# Shaping a minibinder against GSO1

The target sequence, from the asterid LRR receptor-like serine/threonine-protein kinase GSO1: MLYGSIPTCLGELKSFRRLYLDSNKLESAVPLNLWNLKDLLELNLSLNSLRGSLPSEIKNLEVVNQLDLSQNQFSGDIPSSTGSMQSLVSLFFAHNKFQGSIPESLGNIRSLESLDLSYNNVSGLIPKSLETLNYLQYFEVSHNRLEGEIPVGGRFANFTAQSFLQNYALCSET

The starting minibinder, 71 residues long: MTEEIVIYVEEDGDPPLRLVGRMTRAELASLVRALEAQVEGTGLRVEAYREDEGPDEAEWLIESAKAEVAR

Here is the predicted structure of the unmutated complex.
């Protein structure tokens, strides 16, 4: 197992396409230059002890299709710039300390098939913009502080109550 | 020089780190040296191979890159 900080030299090679650092004992914040790996298709940092907030520069992962930050200690808001990553197929942020609202801009990621924000501290509404995600097959927001109406249109008609359990005051219109 | 290189750090079972990307031999040598320093004393090894050739030539690729830079 690797431990300590993510080496900053990993962010210096802009031509990386896939980076897998999952299931280690890495800690500290992600080096800022890692978010500038413009050719990166897949980034897996899951199952570590990484902390800190995601910067707006996450949008610089312009071609990433799979981003897995699950099971860490990431905190702060999910940046609205996350919605600029138009190639995303899978976005896994589960089991962190994310707070604030789910950005409306995630509804701009038309290719998105999997979204998991479960086991965080996100609050506010589930954005109705997510109803436009025609390919969404996996959606999880359980164990958060979400409230208000659950979207009923589009792919949301197919999700079960399991996706929404353990929130503040989520309700269905029916 | 635009070859897809797999760099990994080996431990029992699945490798704990795997990097894939296009890099020059100088970039490969530099990155491998940085990773070797980070895993020094742990028993872990840094390996690399060309994605289209597989891991059989892993040690040879690193040594050839380091020798090229040293010139």
């Amino acid at each position: 197992m690797l431990y300590g900080s993510i080496p900053t030299c990993l962010g210096e090679l802009k031509s990386f396409r896939r980076l897998y650092l999952d299931s280690n004992k890495l800690e500290s914040a992600v080096p800022l230059n890692l978010w500038n790996l413009k050719d990166l298709l897949e980034l897996n940092l899951s199952l570590n002890s990484l902390r800190g907030s995601l910067p707006s520069e996450i949008k610089n992962l312009e071609v990433v299709n799979q981003l897995d930050l699950s099971q860490n200690q990431f905190s702060g808001d999910i940046p609205s710039s996350t919605g600029s990553m138009q190639s995303l197929v899978s976005l896994f942020f589960a089991h962190n300390k994310f707070q604030g609202s789910i950005p409306e801009s995630l509804g701009n990621i038309r290719s998105l098939e999997s979204l998991d924000l479960s086991y965080n501290n996100v609050s506010g509404l589930i954005p109705k913009s997510l109803e436009t995600l025609n390919y969404l097959q996996y959606f999880e927001v359980s164990h958060n502080r979400l409230e208000g109406e659950i979207p009923v249109g589009g792919r949301f008609a197919n999700f079960t109550a399991q996706s929404f359990l353990q929130n503040y005051a989520l309700c269905s219109e029916t | 020089m635009t070859e897809e290189i797999v760099i990994y750090v080996e431990e029992d079972g699945d490798p704990p780190l795997r990097l894939v990307g296009r890099m020059t031999r100088a970039e490969l040598a530099s990155l491998v040296r940085a990773l070797e320093a980070q895993v020094e004393g742990t028993g872990l090894r840094v390996e690399a191979y060309r994605e289209d050739e597989g891991p059989d030539e892993a040690e040879w690729l690193i040594e050839s890159a380091k020798a090229e830079v040293a010139r």

The site lies near the beginning of the target sequence. The binder's second strand pairs with the target strand running from R17 to Y20, while its first helix rests against target P7, C9, L13 and F16. All structures and binding effects here are model predictions, not experimental findings.

Each variant is made from the incumbent, the best design so far, and compared with it. Mutations always refer to binder residues.

## The paired strand and the helix beside it

Q: Binder G21, in the second strand, only grazes target S15, F16 and R17. What does G21->Q do?

A: It is predicted to diminish binding sharply, and the starting design remains the incumbent. No reliable bound arrangement emerges, possibly because glutamine is too long and polar for the space beside target F16.

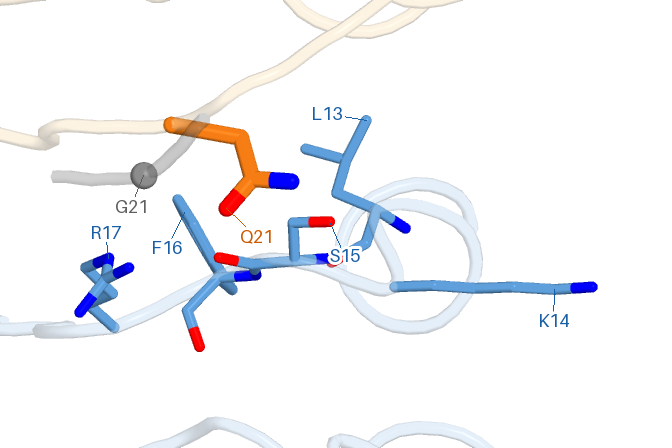
G21->Q near target S15, F16 and R17, with the old side chain in gray, the new one in orange and target residues in blue. Only one of the repeated predictions is pictured each time, with dashes for its possible hydrogen bonds; the text goes by what most predictions agree on, which may be fewer bonds.

Q: Binder A34, on the first helix, rests against target C9. How does A34->I fare?

A: It is predicted to be tolerated, with no clear gain, and is not kept. Isoleucine still meets target C9 and finds no new partner, while binder P16 loses its backbone hydrogen bond to target N24.

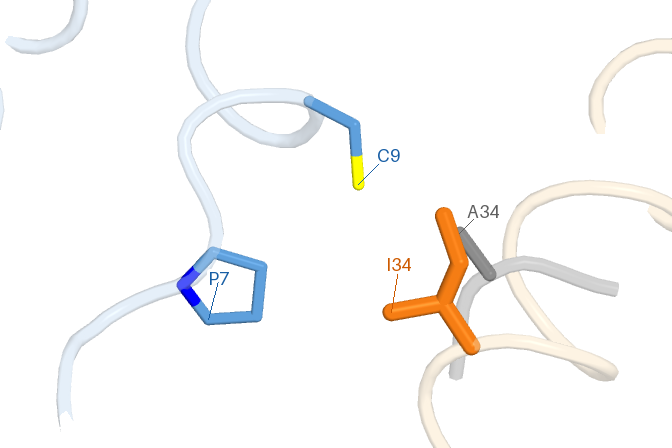
A34->I beside target P7 and C9.

Q: Binder R18 pairs its backbone with target Y20 and lies against that tyrosine. What follows from R18->F?

A: The mutation is expected to enhance affinity greatly, and this variant becomes the incumbent. Phenylalanine keeps both interactions, and binder L19 loses touch with target L10, so the contacts alone do not explain the gain. An aromatic ring may suit the tyrosine better, and removing a positive charge near target R17 and R18 may help.

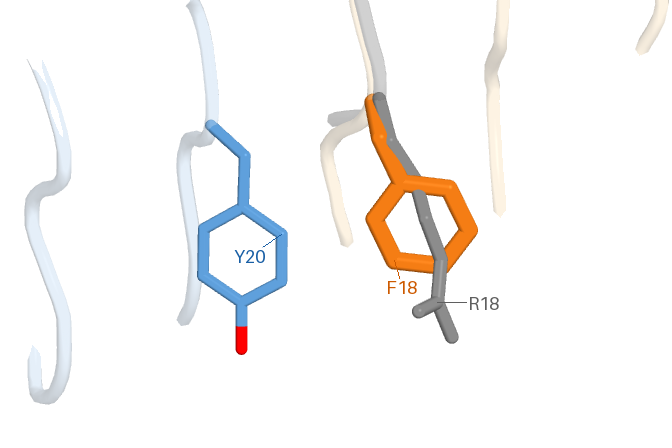
R18->F beside target Y20.

Q: Binder T2, in a loop, has no lasting target contact. Binder F18 pairs with target Y20, and binder V20 pairs with target R17 and R18, resting on the latter. What happens with T2->S, F18->R and V20->I?

A: The calculation strongly disfavors the set, so it is dropped. These positions keep their contact patterns, and binder L31 gains contact with target C9. The return to arginine is the likeliest cause, since it undoes the preceding gain, though the other mutations may contribute.

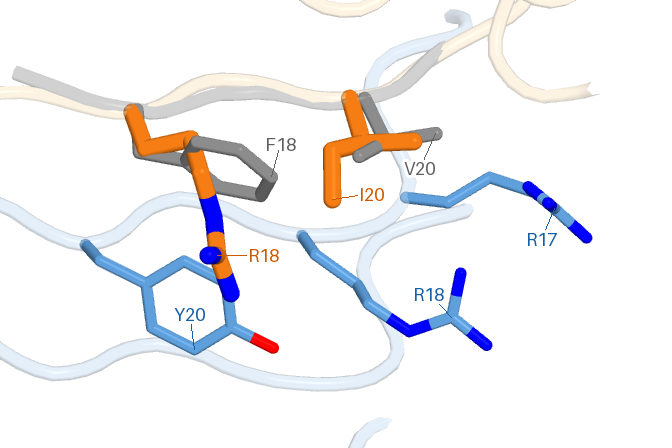
V20->I and F18->R opposite target R17, R18 and Y20.

Q: Binder Q38, on the first helix, touches target P7. What is the effect of Q38->W?

A: It is predicted to boost binding, and W38 joins F18 in the incumbent. Tryptophan retains target P7 and also reaches target L2, L21 and L26. Its broad ring probably covers a hydrophobic patch that glutamine leaves unfilled.

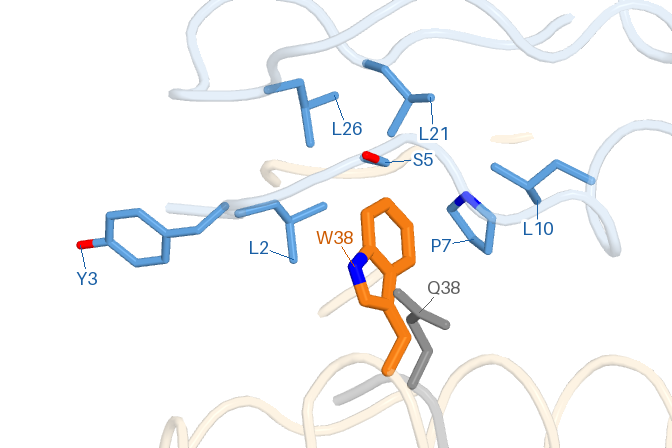
Q38->W among target L2, P7, L21 and L26.

## The strand and its neighboring loops

Q: Binder P16, in a loop, touches target L2 and makes a backbone hydrogen bond to target N24. Binder L19, on the strand, meets target F16 and L19, while binder loop residue L44 brushes target M1 and L2. How do P16->S, L19->Y and L44->Q fare together?

A: They are predicted to be highly damaging and are discarded. Serine preserves proline's contacts, and glutamine bonds to the backbone of target M1 as binder E11 loses its own bond there. Tyrosine keeps target F16 but loses target L19. It may be too bulky for this spot, although the blame cannot be assigned to one mutation.

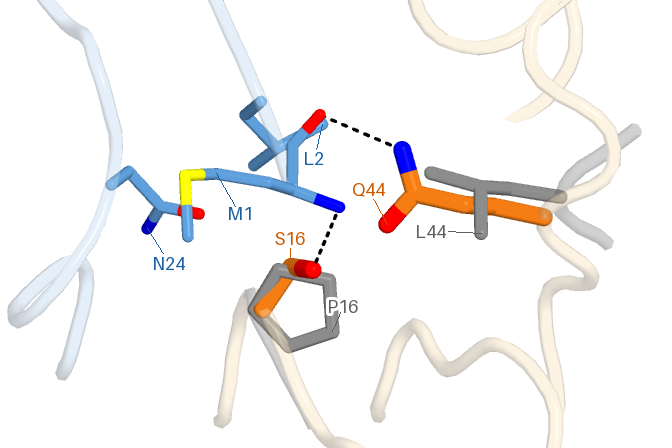
P16->S and L44->Q near target M1, L2 and N24.

Q: Along the strand, binder L19 meets target F16 and L19, binder G21 skims target S15 to R17, and binder R22 has a backbone hydrogen bond to target S15. What comes of L19->A, G21->A and R22->E?

A: The combination is favored by the calculation, and all three mutations pass into the incumbent. Binder A19 keeps leucine's partners, binder A21 settles against target F16, and binder E22 retains the backbone bond. Binder W38 also gains a hydrogen bond to the backbone of target Y3. Small side chains may let the strand sit snugly, and glutamate may suit the positively charged surroundings, but their separate effects are unknown.

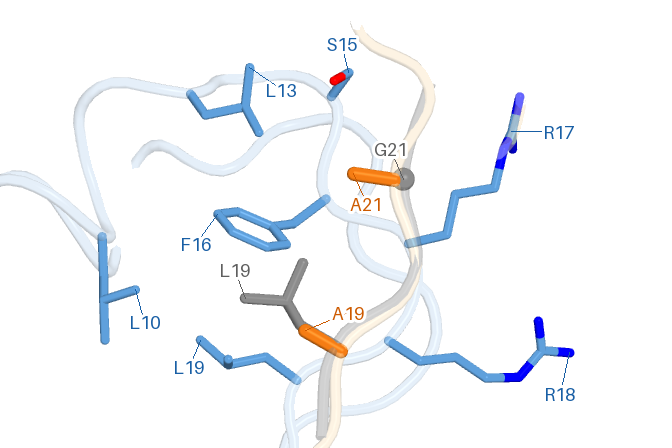
L19->A and G21->A facing target L10, L13, F16 and L19.

Q: Binder L17, on the strand, lies against target L21. What does L17->Q do?

A: It is expected to reduce affinity substantially, so leucine stays. Glutamine contacts target Y20 instead, and the binder shifts. Binder F18, W38 and L44 gain contacts, but binder P16 leaves target L2 and N24, and binder E11 loses its bond to target M1. The leucine pairing probably anchors this end of the strand in a way a polar group cannot.

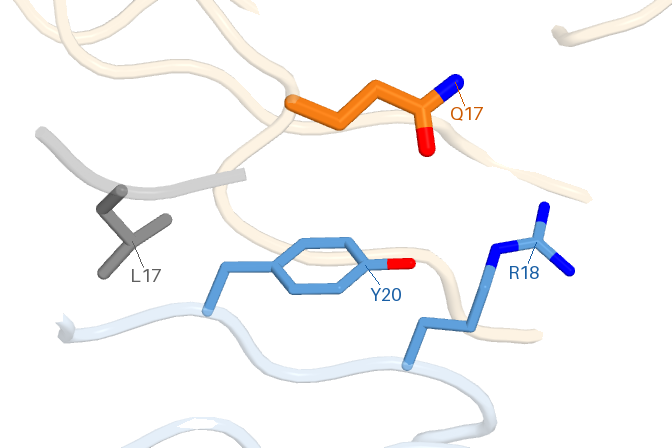
L17->Q near target R18 and Y20, with the old binder laid onto the new pose.

## Around the target's arginines and L13

Q: Binder V20 shares backbone hydrogen bonds with target R17 and R18 and leans on the latter. How does V20->D compare?

A: Predicted binding is essentially unchanged, and the incumbent keeps valine. Aspartate preserves these contacts and adds a salt bridge with target R18 and a hydrogen bond to its backbone, while binder A21 picks up target S15. The cost of stripping water from the charged groups may cancel the benefit.

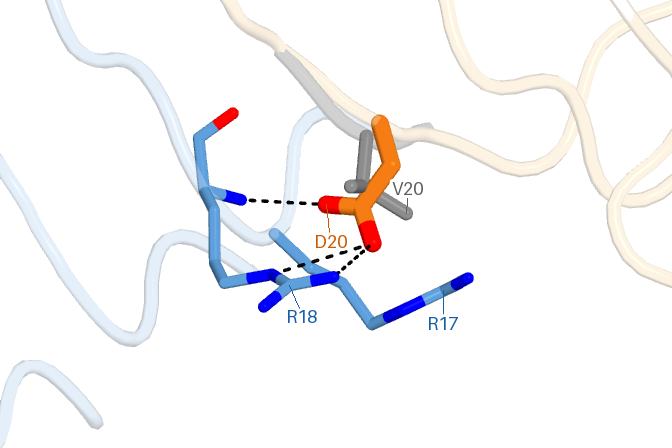
V20->D beside target R17 and R18.

Q: Binder E4, on the first strand, forms a salt bridge with target R17. Binder A21 touches target F16, and binder A34 touches target C9. What is the result of E4->D, A21->L and A34->Y?

A: This variant is predicted to diminish binding and is set aside. The salt bridge survives, leucine adds target L13, and tyrosine adds target P7. Binder E51 gains a salt bridge with target R17, but binder M23 and E27 lose target L13, and binder L31 trades target F16 for L13. The larger side chains may displace existing packing, though no single cause is isolated.

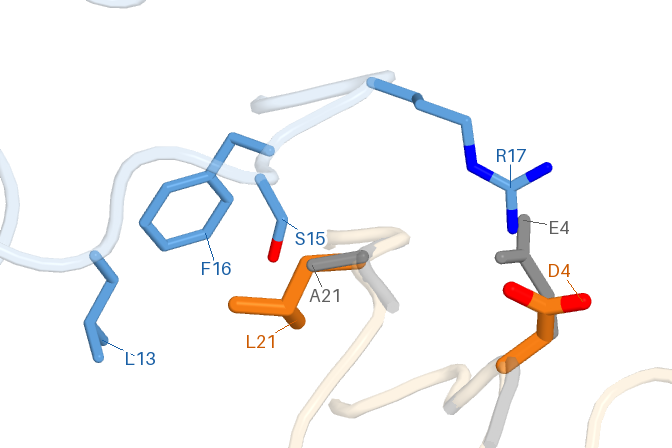
A21->L and E4->D with target L13, S15, F16 and R17.

Q: Binder V20 sits against target R18, its backbone paired with target R17 and R18. What about V20->K?

A: The calculation disfavors it, leaving the incumbent in place. Lysine makes the same contacts, so repulsion from the target's arginines is a plausible reason, consistent with aspartate being tolerated here.

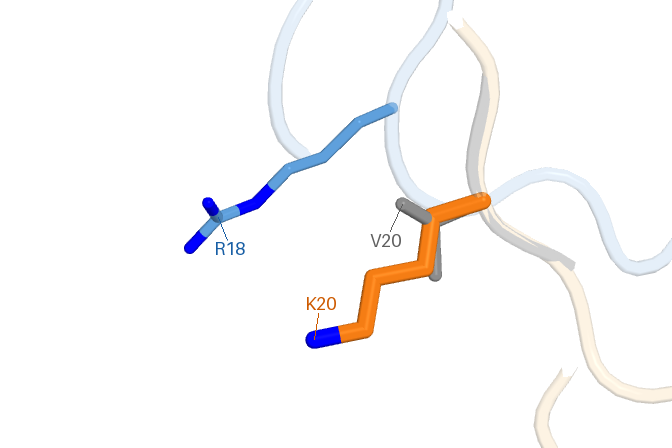
V20->K beside target R18.

Q: Binder V20 pairs with target R17 and R18. On the helix, binder E27 rests on target L13 and binder L35 lightly touches target L10. How do V20->I, E27->R and L35->Q fare?

A: A large reduction in affinity is expected, and none is carried forward. The model cannot place the binder with any certainty. Added positive charge or a polar group near target L10 could be responsible. So could isoleucine, which also appears in an earlier, strongly disfavored set.

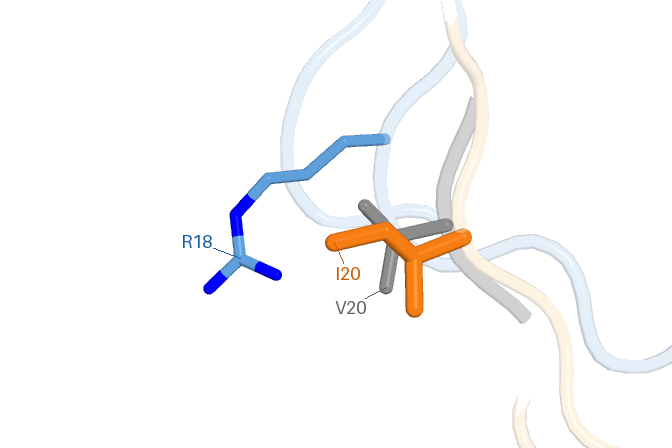
V20->I beside target R18.

## The strand's ends and the helix face

Q: Binder L17 contacts target L21, binder E22 has a backbone hydrogen bond to target S15, and binder L35 grazes target L10. What do L17->D, E22->M and L35->V do?

A: They are predicted to be severely damaging, and the incumbent stands. Methionine and valine keep their predecessors' contacts, but aspartate moves to target Y20. Binder P16 loses target L2 and N24, and binder A19 loses target L19, although binder W38 gains target L10. The resemblance to L17->Q suggests that losing this leucine is the main cause.

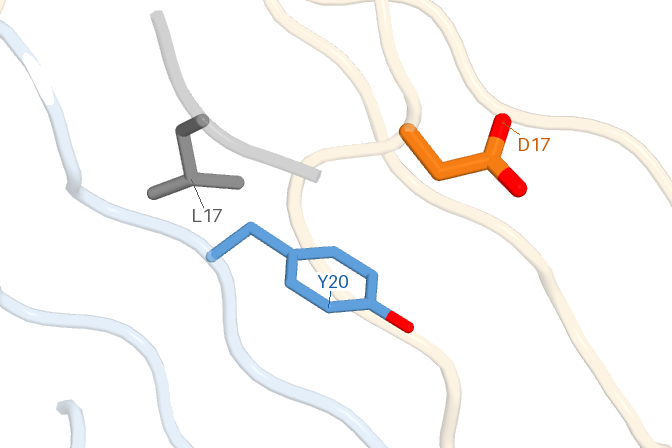
L17->D near target Y20, with the old binder laid onto the new pose.

Q: Binder P16 touches target L2 and makes a backbone hydrogen bond to target N24. What follows from P16->F?

A: Affinity is expected to stay about level, and proline is retained. Phenylalanine keeps those interactions and also lies against target M1 and N24. Binder L44 gains target L2, while binder E11 loses its bond to target M1, so gains and losses may balance.

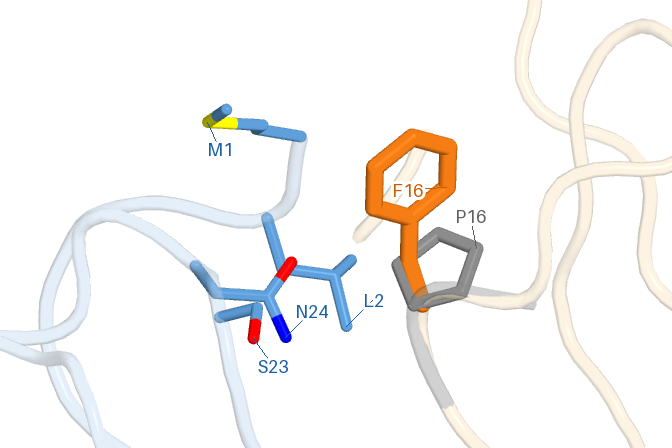
P16->F among target M1, L2, S23 and N24.

Q: Binder V39, on the helix, only just reaches target L2. What does V39->I change?

A: The calculation finds little difference, and the mutation is not adopted. Isoleucine's contact with target L2 is just as marginal, so its extra carbon probably buries little surface.

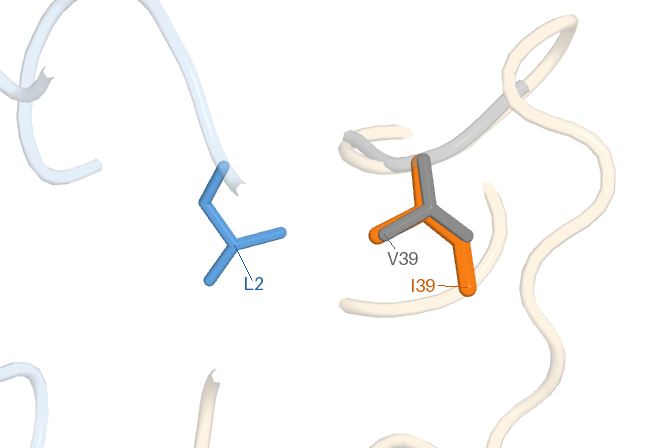
V39->I near target L2.

Q: Binder E27, on the helix, rests against target L13. How does E27->Y fare?

A: It is predicted to be damaging, so glutamate remains. Tyrosine still meets target L13, but binder L31 loses target F16 and binder A34 loses target C9. The bulky ring may nudge the helix away from the target.

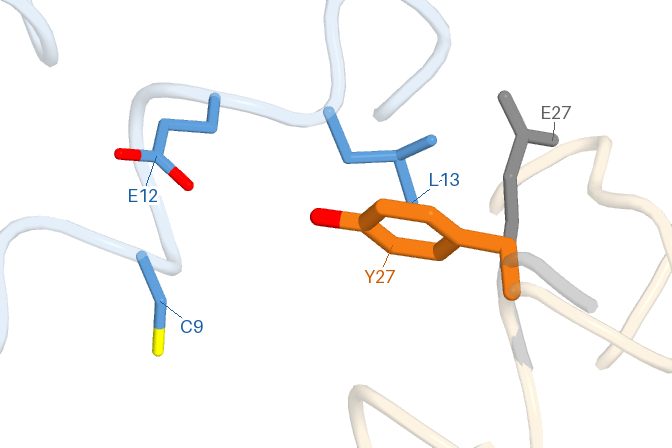
E27->Y near target C9, E12 and L13.

## The whole interface

The best design overall carries R18->F, L19->A, G21->A, R22->E and Q38->W. It is predicted to bind far better than the starting design, and its interface is modelled with confidence.

Its sequence: MTEEIVIYVEEDGDPPLFAVAEMTRAELASLVRALEAWVEGTGLRVEAYREDEGPDEAEWLIESAKAEVAR

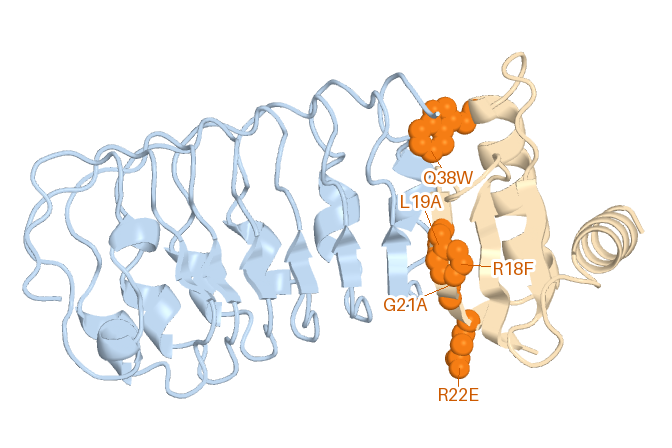
The final complex, with the target in pale blue, the binder in pale orange and side chains that differ from the start as orange spheres.

The predictions favor a binder strand that pairs with target R17 to Y20, with leucine at binder position 17 against target L21 and an aromatic ring at position 18 against target Y20. On the helix, they favor a large aromatic side chain at position 38, reaching target L2, P7, L21 and L26. Alanines at binder positions 19 and 21, facing target F16, are favored as a group with glutamate at 22. Binder position 20 accepts valine or aspartate.

The calculations argue against polar replacements at binder position 17, positive charge at 18 or 20, glutamine at 21 and tyrosine at 27. Larger hydrophobic side chains at binder positions 16, 34 and 39 bring no predicted gain. Added bulk appears useful where it fills an open hydrophobic patch without disturbing the strand or helix.